User: What chemical problem does this site on a NADAR family protein pose for a minibinder?
Target: MDDPITRFRGEHRWLSNFAPAPVTLDGVEYPSTEHAYQAAKTLRPDERAAVRACASPGQAKRMGRSLTVRPDWGEAREATMLELSRQKYAIPEYRARLLATGARELVEGNSWGDTFWGVCDGVGENRLGRILMRVRAELREHDEAADEDEDEDEDEDEDEDEDDAARDELAD
Starting binder: MEKLTKKLKKEFKKIIEKNSKKIDSNDSKLRKILYNEMDPYADEFEKSSKKTKKEKIKEFEEDLEDIIDEYEEQ

Computed backbone of the complex, before any changes:
């Protein structure tokens, strides 16, 4: 089954930025990617603290409308989302779920008109989905490197068998 | 399965109307968005036996809250 995932809802809610996931922005932990993303819009520590304290990612998103938005936010927002997504999908449960999607296309379909991060009515750049697929590829490469290291460790175990001769010397 | 799907959609409608009272019962665009969201959940239920009707209702209710929050931002 290789059908695209086109909704970050229901069984795929964990793909949403609203899913609970502790992530760090500038040394401070936030309860979700959405909290941290909204906080990143501002450089003011008092505004960041207010966003961090929001009880839900929906409240954080709403507060995002009233922040003192940094002048370079348009250029910074995509890199910010990538960094936060890398952290979320390093969490073991999320990592396993993302890898389990195999090679399926990930599309943030939405009904509210977001064509930058997602797709609405067949239109959009799907930049969140692209980031998630990029992070999935990065995680897969890491697993392949770890598997190669295990093979090298197996070669070291063969050297331990030669140490049995040294044990015979001690018995003497 | 068709009888269970019809009952499922009936429960979805109840959830939508409950939440519409919290926000603005006259927001026809939001209500249309929420009603359109019922179909993907019903389709998933018809295509898969992985989840019970009760579990699908809970999924819909949780996602509905997120949809409302995201709509209000727009």
């Amino acid at each position: 089954m290789d059908d695209p995932i086109t909704r970050f809802r229901g069984e795929h809610r964990w793909l949403s930025n609203f899913a609970p996931a502790p992530v760090t922005l500038d040394g401070v932990e936030y309860p979700s990617t959405e909290h941290a993303y909204q906080a990143a819009k501002t450089l003011r520590p008092d505004e960041r603290a207010a966003v961090r304290a929001c009880a839900s990612p929906g409240q954080a998103k709403r507060m995002g409308r009233s922040l003192t938005v940094r002048p370079d936010w348009g250029e910074a927002r995509e890199a910010t989302m990538l960094e936060l997504s890398r952290q979320k999908y390093a969490i073991p449960e999320y990592r396993a779920r993302l890898l389990a999607t195999g090679a399926r296309e990930l599309v943030e379909g939405n009904s509210w008109g977001d064509t930058f991060w997602g797709v609405c009515d067949g239109v959009g750049e799907n930049r969140l989905g692209r980031i998630l697929m990029r992070v999935r590829a990065e995680l897969r490469e890491h697993d392949e490197a770890a598997d190669e290291d295990e093979d090298e460790d197996e070669d070291e175990d063969e050297d331990e068998d030669e140490d049995d001769a040294a044990r015979d010397e001690l018995a003497d | 399965m068709e009888k269970l799907t019809k009952k499922l959609k009936k429960e979805f409608k109840k959830i939508i109307e409950k939440n519409s009272k919290k926000i603005d019962s006259n927001d026809s665009k939001l209500r249309k968005i929420l009603y359109n969201e019922m179909d993907p959940y019903a389709d998933e239920f018809e295509k898969s036996s992985k989840k019970t009707k009760k579990e699908k209702i809970k999924e819909f209710e949780e996602d509905l809250e997120d949809i409302i929050d995201e709509y209000e931002e727009q």

Reply: The site is rich in positive charge. The target's Arg7, Arg9, Arg13, Lys61, Arg62 and Arg65 surround the aromatic Phe18 and Trp112, so a binder must accommodate both charges and rings. The starting design approaches with its second and third helices. All structures and binding changes here are computed, and none is confirmed by measurement.

User: The first candidate changes binder Glu70 to Lys. The glutamate forms a salt bridge with target Arg9 and rests against Phe18 and Trp112. Does binding improve?

Reply: Yes, predicted binding improves. Lys70 keeps both aromatic contacts, meets target Lys61 and hydrogen-bonds to Ser16, while binder Glu37 switches from Arg7 to Arg9. Lysine's long chain probably suits the rings while reaching a new polar partner. This candidate becomes the parent, the best design so far, on which replacements are made.

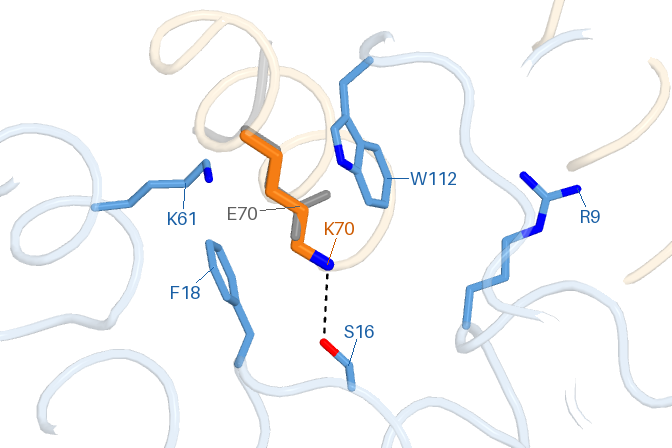
Glu70 to Lys near Arg9, Ser16, Phe18, Lys61 and Trp112, with the old side chain gray, the new one orange and target residues blue. Only one of the repeated predictions is pictured each time, with dashes for its possible hydrogen bonds; the discussion ignores those that don't recur across predictions.

User: Do Lys70 to Glu and Glu73 to Lys together leave binding intact? Lys70 has those contacts, and Glu73 now has no stable partner.

Reply: No, they are predicted to impair it. Glu70 pairs with target Lys61, but the Ser16 bond and Glu37's bridge to Arg9 disappear, and Lys73 only grazes Arg65. Undoing the earlier gain may account for it, though neither replacement is isolated here.

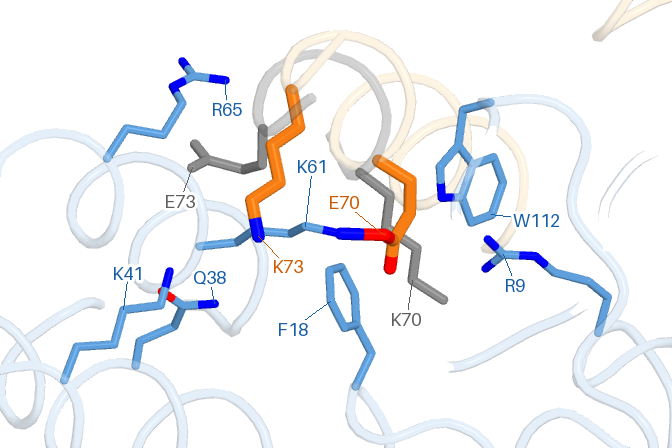
Lys70 to Glu and Glu73 to Lys, with target Phe18, Lys61, Arg65 and Trp112.

User: Binder Asp69 lies against target Phe18 and Gly58 and bridges to Arg62. Tighter or looser after Asp69 to Leu?

Reply: Much looser, by prediction, with no reliable placement of the binder. Leucine's branched bulk may fit this spot poorly, and it offers nothing to replace the salt bridge.

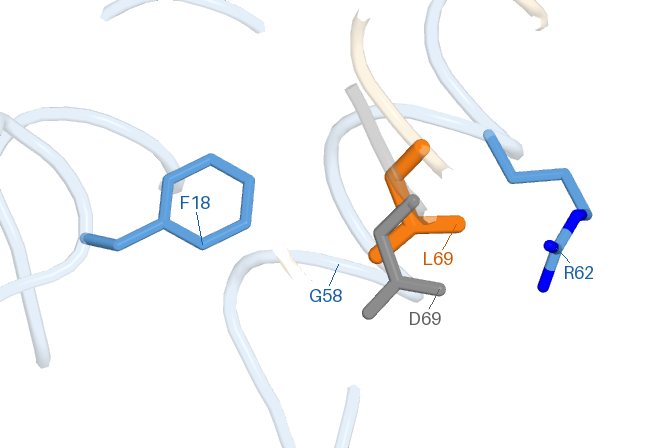
Asp69 to Leu beside target Phe18, Gly58 and Arg62.

User: How would Tyr41 to Arg with Glu59 to Val change the interaction? Tyr41 touches and hydrogen-bonds to target Arg9, while Glu59 brushes Gly10 and Glu11.

Reply: It would weaken it, the predictions say. Arg41 puts positive charge beside Arg9, and Val59 has no lasting contact. Repulsion is a plausible cause, but the valine may contribute.

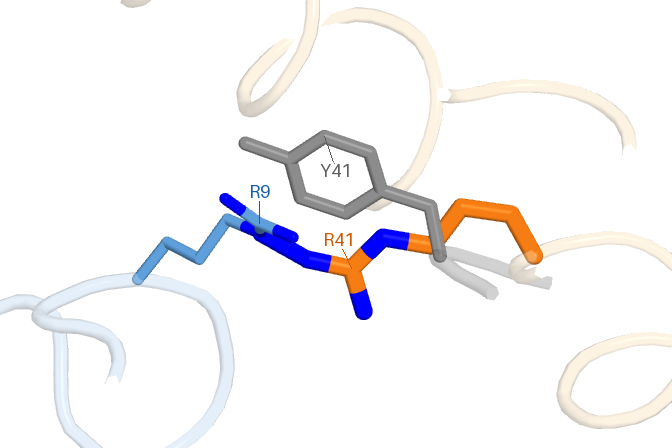
Tyr41 to Arg beside target Arg9.

User: Glu37 bridges to target Arg9 and touches Ser111, and Asp69 bridges to Arg62. Is binding worse or better with Glu37 to Phe and Asp69 to Lys?

Reply: Far worse, most likely, and the binder has no dependable modelled position. Both acids leave their arginines and a positive charge arrives near Arg62, so either replacement could be responsible.

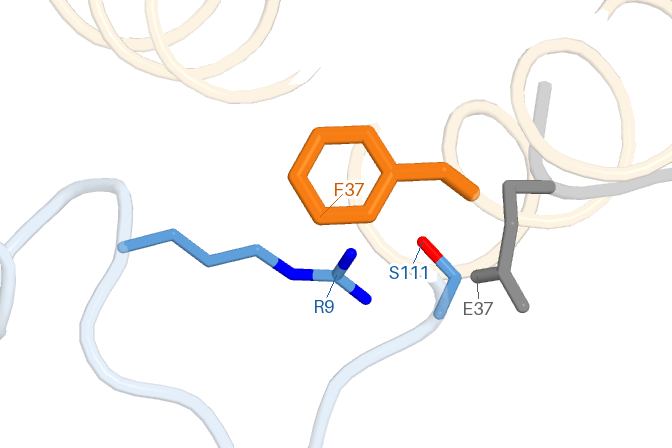
Glu37 to Phe near target Arg9 and Ser111, with the variant laid onto the parent's pose.

User: Does Asp69 to Ala with Lys70 to Tyr improve binding? Both residues touch target Phe18, with Asp69 also holding Arg62 and Lys70 holding Ser16.

Reply: No, predicted binding declines sharply, leaving no trustworthy complex to inspect. A rigid tyrosine may not fit where lysine does, but its effect cannot be separated from the alanine's.

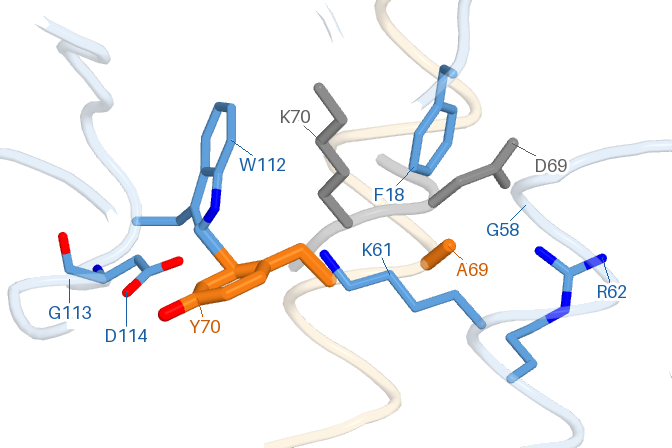
Asp69 to Ala and Lys70 to Tyr among target Phe18, Gly58, Lys61, Arg62 and Trp112.

User: Binder Glu72 only skims target Arg65. Does Glu72 to Leu leave binding intact?

Reply: No, it is expected to impair it. Leu72 also skims Arg65, and despite new contacts along the second helix, Lys70 loses Ser16 and Asp69 loses Phe18. The acid may help seat this helix near the target's positive charges.

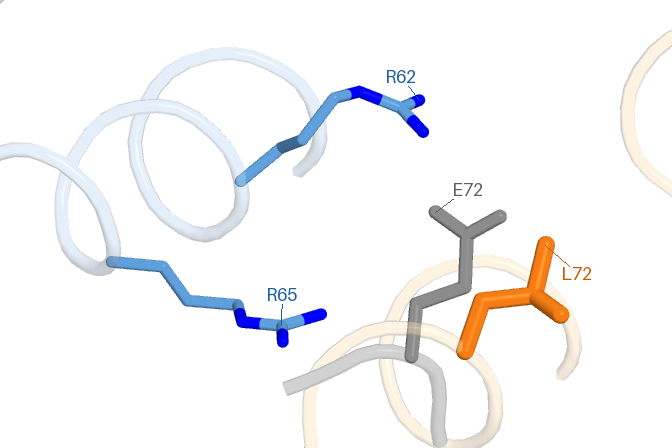
Glu72 to Leu near target Arg62 and Arg65.

User: Tighter or looser after Tyr71 to Trp? The tyrosine makes slight contact with target Trp112.

Reply: Neither, really, in the predictions. Trp71 settles against Trp112 and makes a backbone hydrogen bond with Arg65, while binder Ile33 loses Ser111. These may offset each other, and the parent stays.

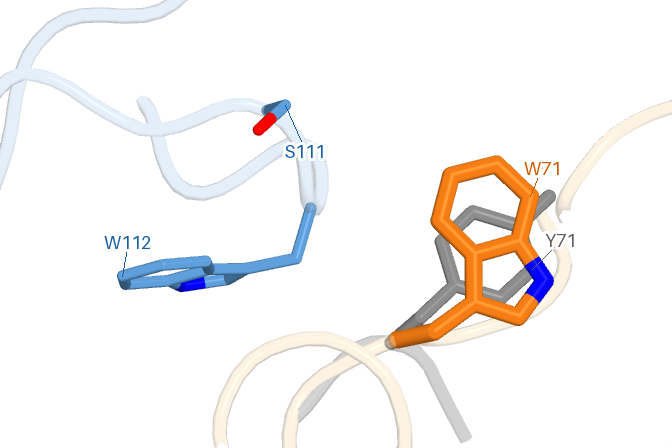
Tyr71 to Trp near target Ser111 and Trp112.

User: How would Glu44 to Tyr change the interaction, given the glutamate's bridge to target Arg9?

Reply: It likely wouldn't change it. The modelled binder shifts, placing Tyr44 against Gly10 and Glu11. Glu37 gains a bridge to Arg7, while Lys70 loses Ser16, so the rearrangement seems an even trade. Tyr44 is not kept.

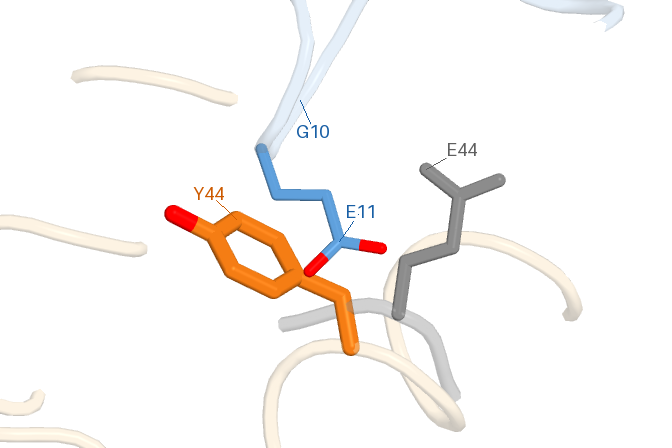
Glu44 to Tyr near target Gly10 and Glu11, with the old binder laid onto the new pose.

User: Worse or better with Lys22 to Gln and Glu37 to Asp? Lys22 sits near the like charge of target Arg62, and Glu37 meets Arg9 and Ser111.

Reply: Much worse, most likely, with no credible docked arrangement. Aspartate keeps the charge but is a carbon shorter, so reach may matter, although Gln22 cannot be ruled out.

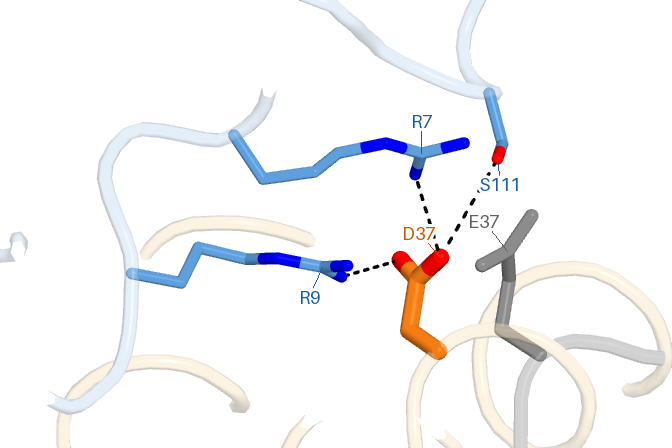
Glu37 to Asp near target Arg7, Arg9 and Ser111.

User: Does Glu37 to Tyr, alone at that Arg9 and Ser111 contact, improve binding?

Reply: No, computed binding falls steeply and the placement becomes uncertain. This isolates position 37, and suggests that a ring and hydroxyl cannot stand in for a carboxylate beside arginine.

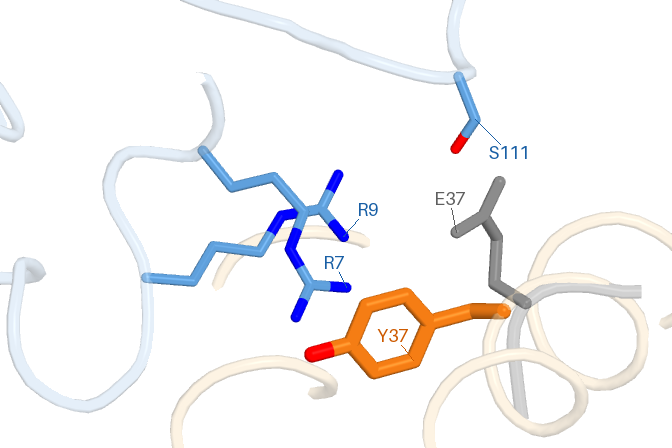
Glu37 to Tyr near target Arg7, Arg9 and Ser111.

User: Back at the glancing contact with target Arg65, does Glu72 to Ile leave binding intact?

Reply: No, it impairs predicted binding. Ile72 finds no steady partner, and Lys70 again loses Ser16 despite gains along the second helix. As with leucine, a hydrophobic group seems a poor exchange for this acid.

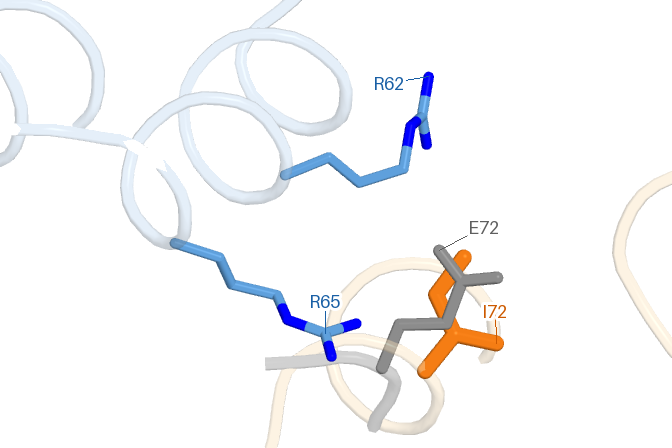
Glu72 to Ile near target Arg62 and Arg65.

User: The binder's terminal Gln74 has no persistent contact. Tighter or looser after Gln74 to Asn?

Reply: Neither, by prediction. Asn74 touches target Trp112 and hydrogen-bonds to its backbone, but contacts at a mobile chain end may be worth little. The parent is unchanged.

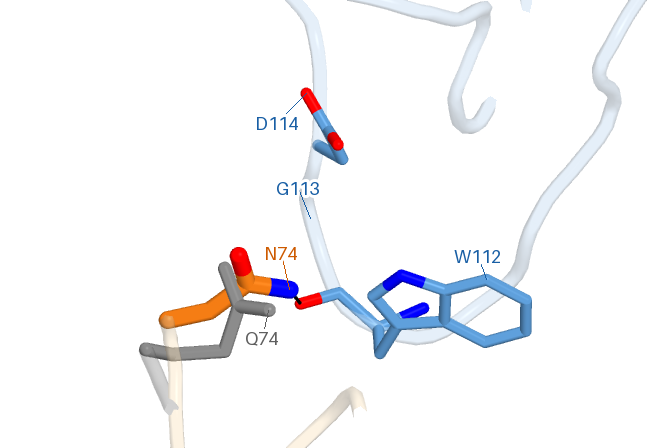
Gln74 to Asn near target Trp112, Gly113 and Asp114.

User: How would Asp66 to Asn with Glu73 to Asp change the interaction? Asp66 bridges to target Arg13 and touches Phe18, whereas Glu73 is unengaged.

Reply: It would be expected to weaken it greatly, and no convincing complex emerges. Neutral asparagine cannot form the Arg13 salt bridge, which makes it the likelier cause, though it is not tried alone.

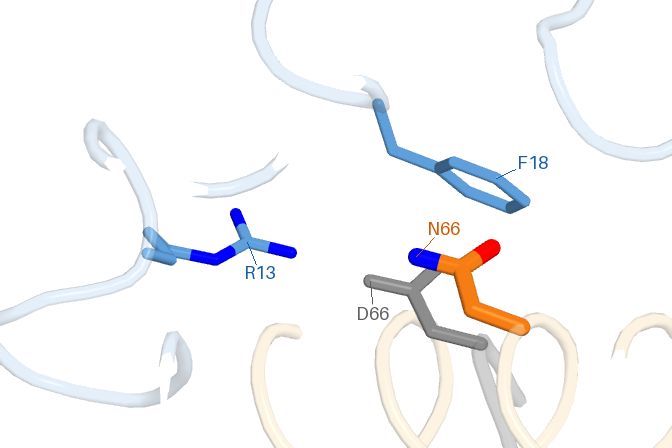
Asp66 to Asn beside target Arg13 and Phe18.

User: Worse or better with Glu37 to Pro, again at the contact with target Arg9 and Ser111?

Reply: Far worse, most likely, with the binder's position unresolved. Proline removes the carboxylate and may also distort the second helix.

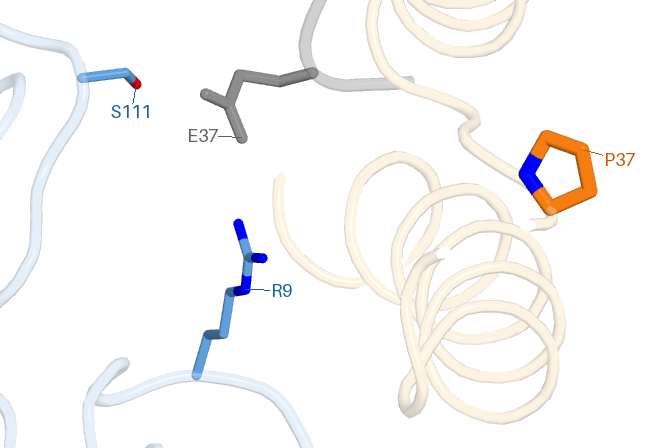
Glu37 to Pro near target Arg9 and Ser111, with the variant laid onto the parent's pose.

User: Neither Pro40 nor Glu73 holds a steady target contact. Does Pro40 to Glu with Glu73 to Phe improve binding?

Reply: Yes, predicted binding improves. Glu40 bridges to target Arg7 and Arg9, and Phe73 lies against Lys61, Arg62 and Arg65. Binder Asp63 trades its Gly10 hydrogen bond for an Arg9 bridge. Charge pairing, removal of a helical proline and a ring against long basic side chains could all help, in unknown shares. This is the new parent.

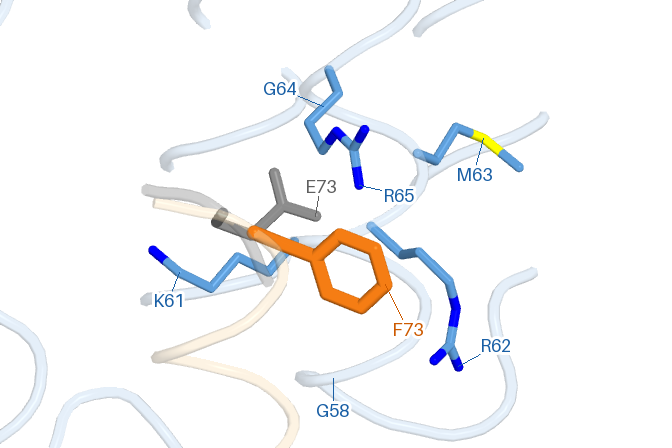
Glu73 to Phe among target Gly58, Lys61, Arg62 and Arg65.

User: Do Tyr41 to Ser, Glu62 to Gln and Asp69 to Ala leave binding intact? In this parent, Tyr41 touches target Arg9, Glu62 bridges to Arg13, and Asp69 touches Phe18 and Gly58.

Reply: Yes, and they are predicted to improve it, so all three carry forward. Ser41 has no stable partner, Gln62 still lies along Arg13, and Ala69 keeps Phe18. Asp63 returns from its Arg9 bridge to the Gly10 bond, and Lys70 leaves Lys61. These contacts do not explain the gain. Alanine may be tolerated now because Asp69 no longer bridges to Arg62 in this parent.

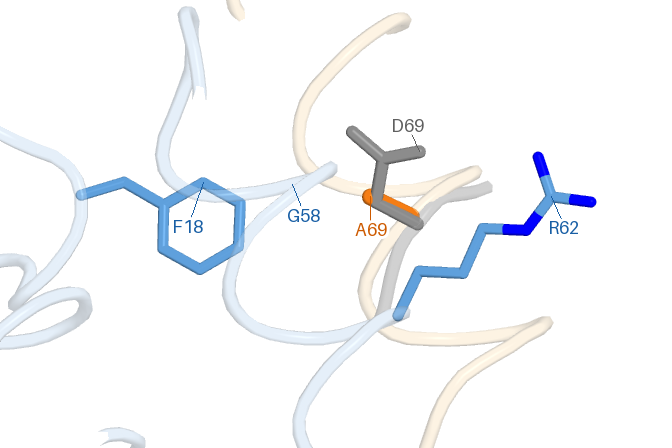
Asp69 to Ala beside target Phe18, Gly58 and Arg62.

User: Tighter or looser after Asn19 to Gln, Ala42 to Ile and Lys51 to Arg? Only Lys51 reaches the target, brushing Glu11.

Reply: Neither, really, as computed. Gln19 and Ile42 make no lasting contact, and Arg51 stays marginal. Binder Lys50 gains a bridge to Glu11, apparently too peripheral to matter. The parent stays.

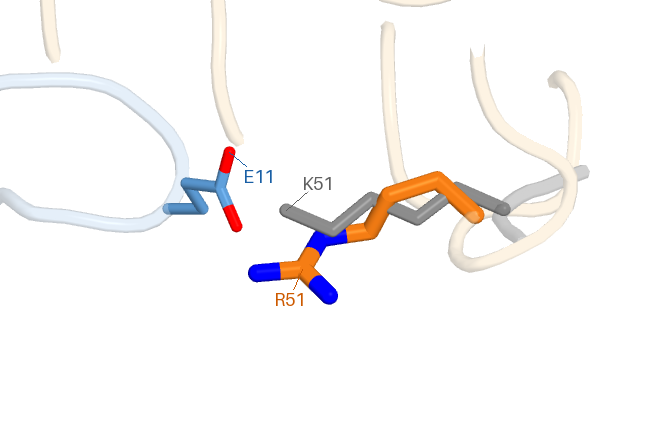
Lys51 to Arg near target Glu11.

User: Which design comes out best?

Reply: The one carrying Glu40, Ser41, Gln62, Ala69, Lys70 and Phe73. It is predicted to bind far better than the start, with a confidently modelled interface.
Final binder: MEKLTKKLKKEFKKIIEKNSKKIDSNDSKLRKILYNEMDESADEFEKSSKKTKKEKIKEFEQDLEDIIAKYEFQ

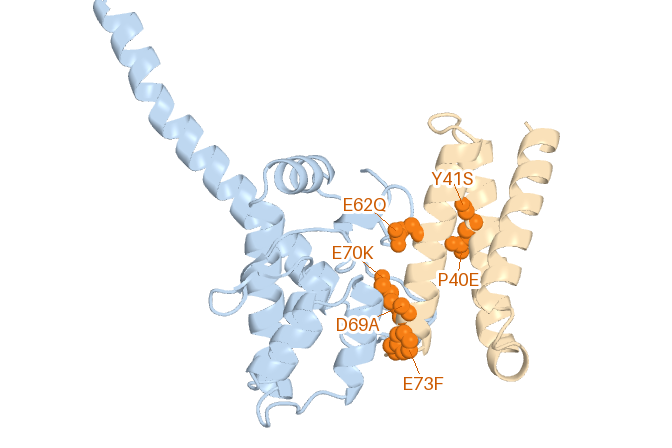
The final complex, with the target pale blue, the binder pale orange and side chains that differ from the start as orange spheres.

User: What does this target want from a binder?

Reply: The predictions favor acids facing the target's arginines: Glu37 and Glu40 at Arg7 and Arg9, and Asp66 at Arg13. Every candidate that replaces Glu37 fares far worse. Glu44 also pairs with Arg9 but is replaceable, and Glu59 and Asp63 hydrogen-bond to the target's loop backbone.

Around target Phe18 and Trp112, they favor Lys70, which also reaches Ser16, and accept a small Ala69 in the final setting. Phe73 covers Lys61, Arg62 and Arg65, though its benefit is seen only together with Glu40.

They disfavor leucine at 69, leucine or isoleucine at 72 and, on evidence from paired replacements, arginine at 41, a shorter acid at 37 and a neutral residue at 66.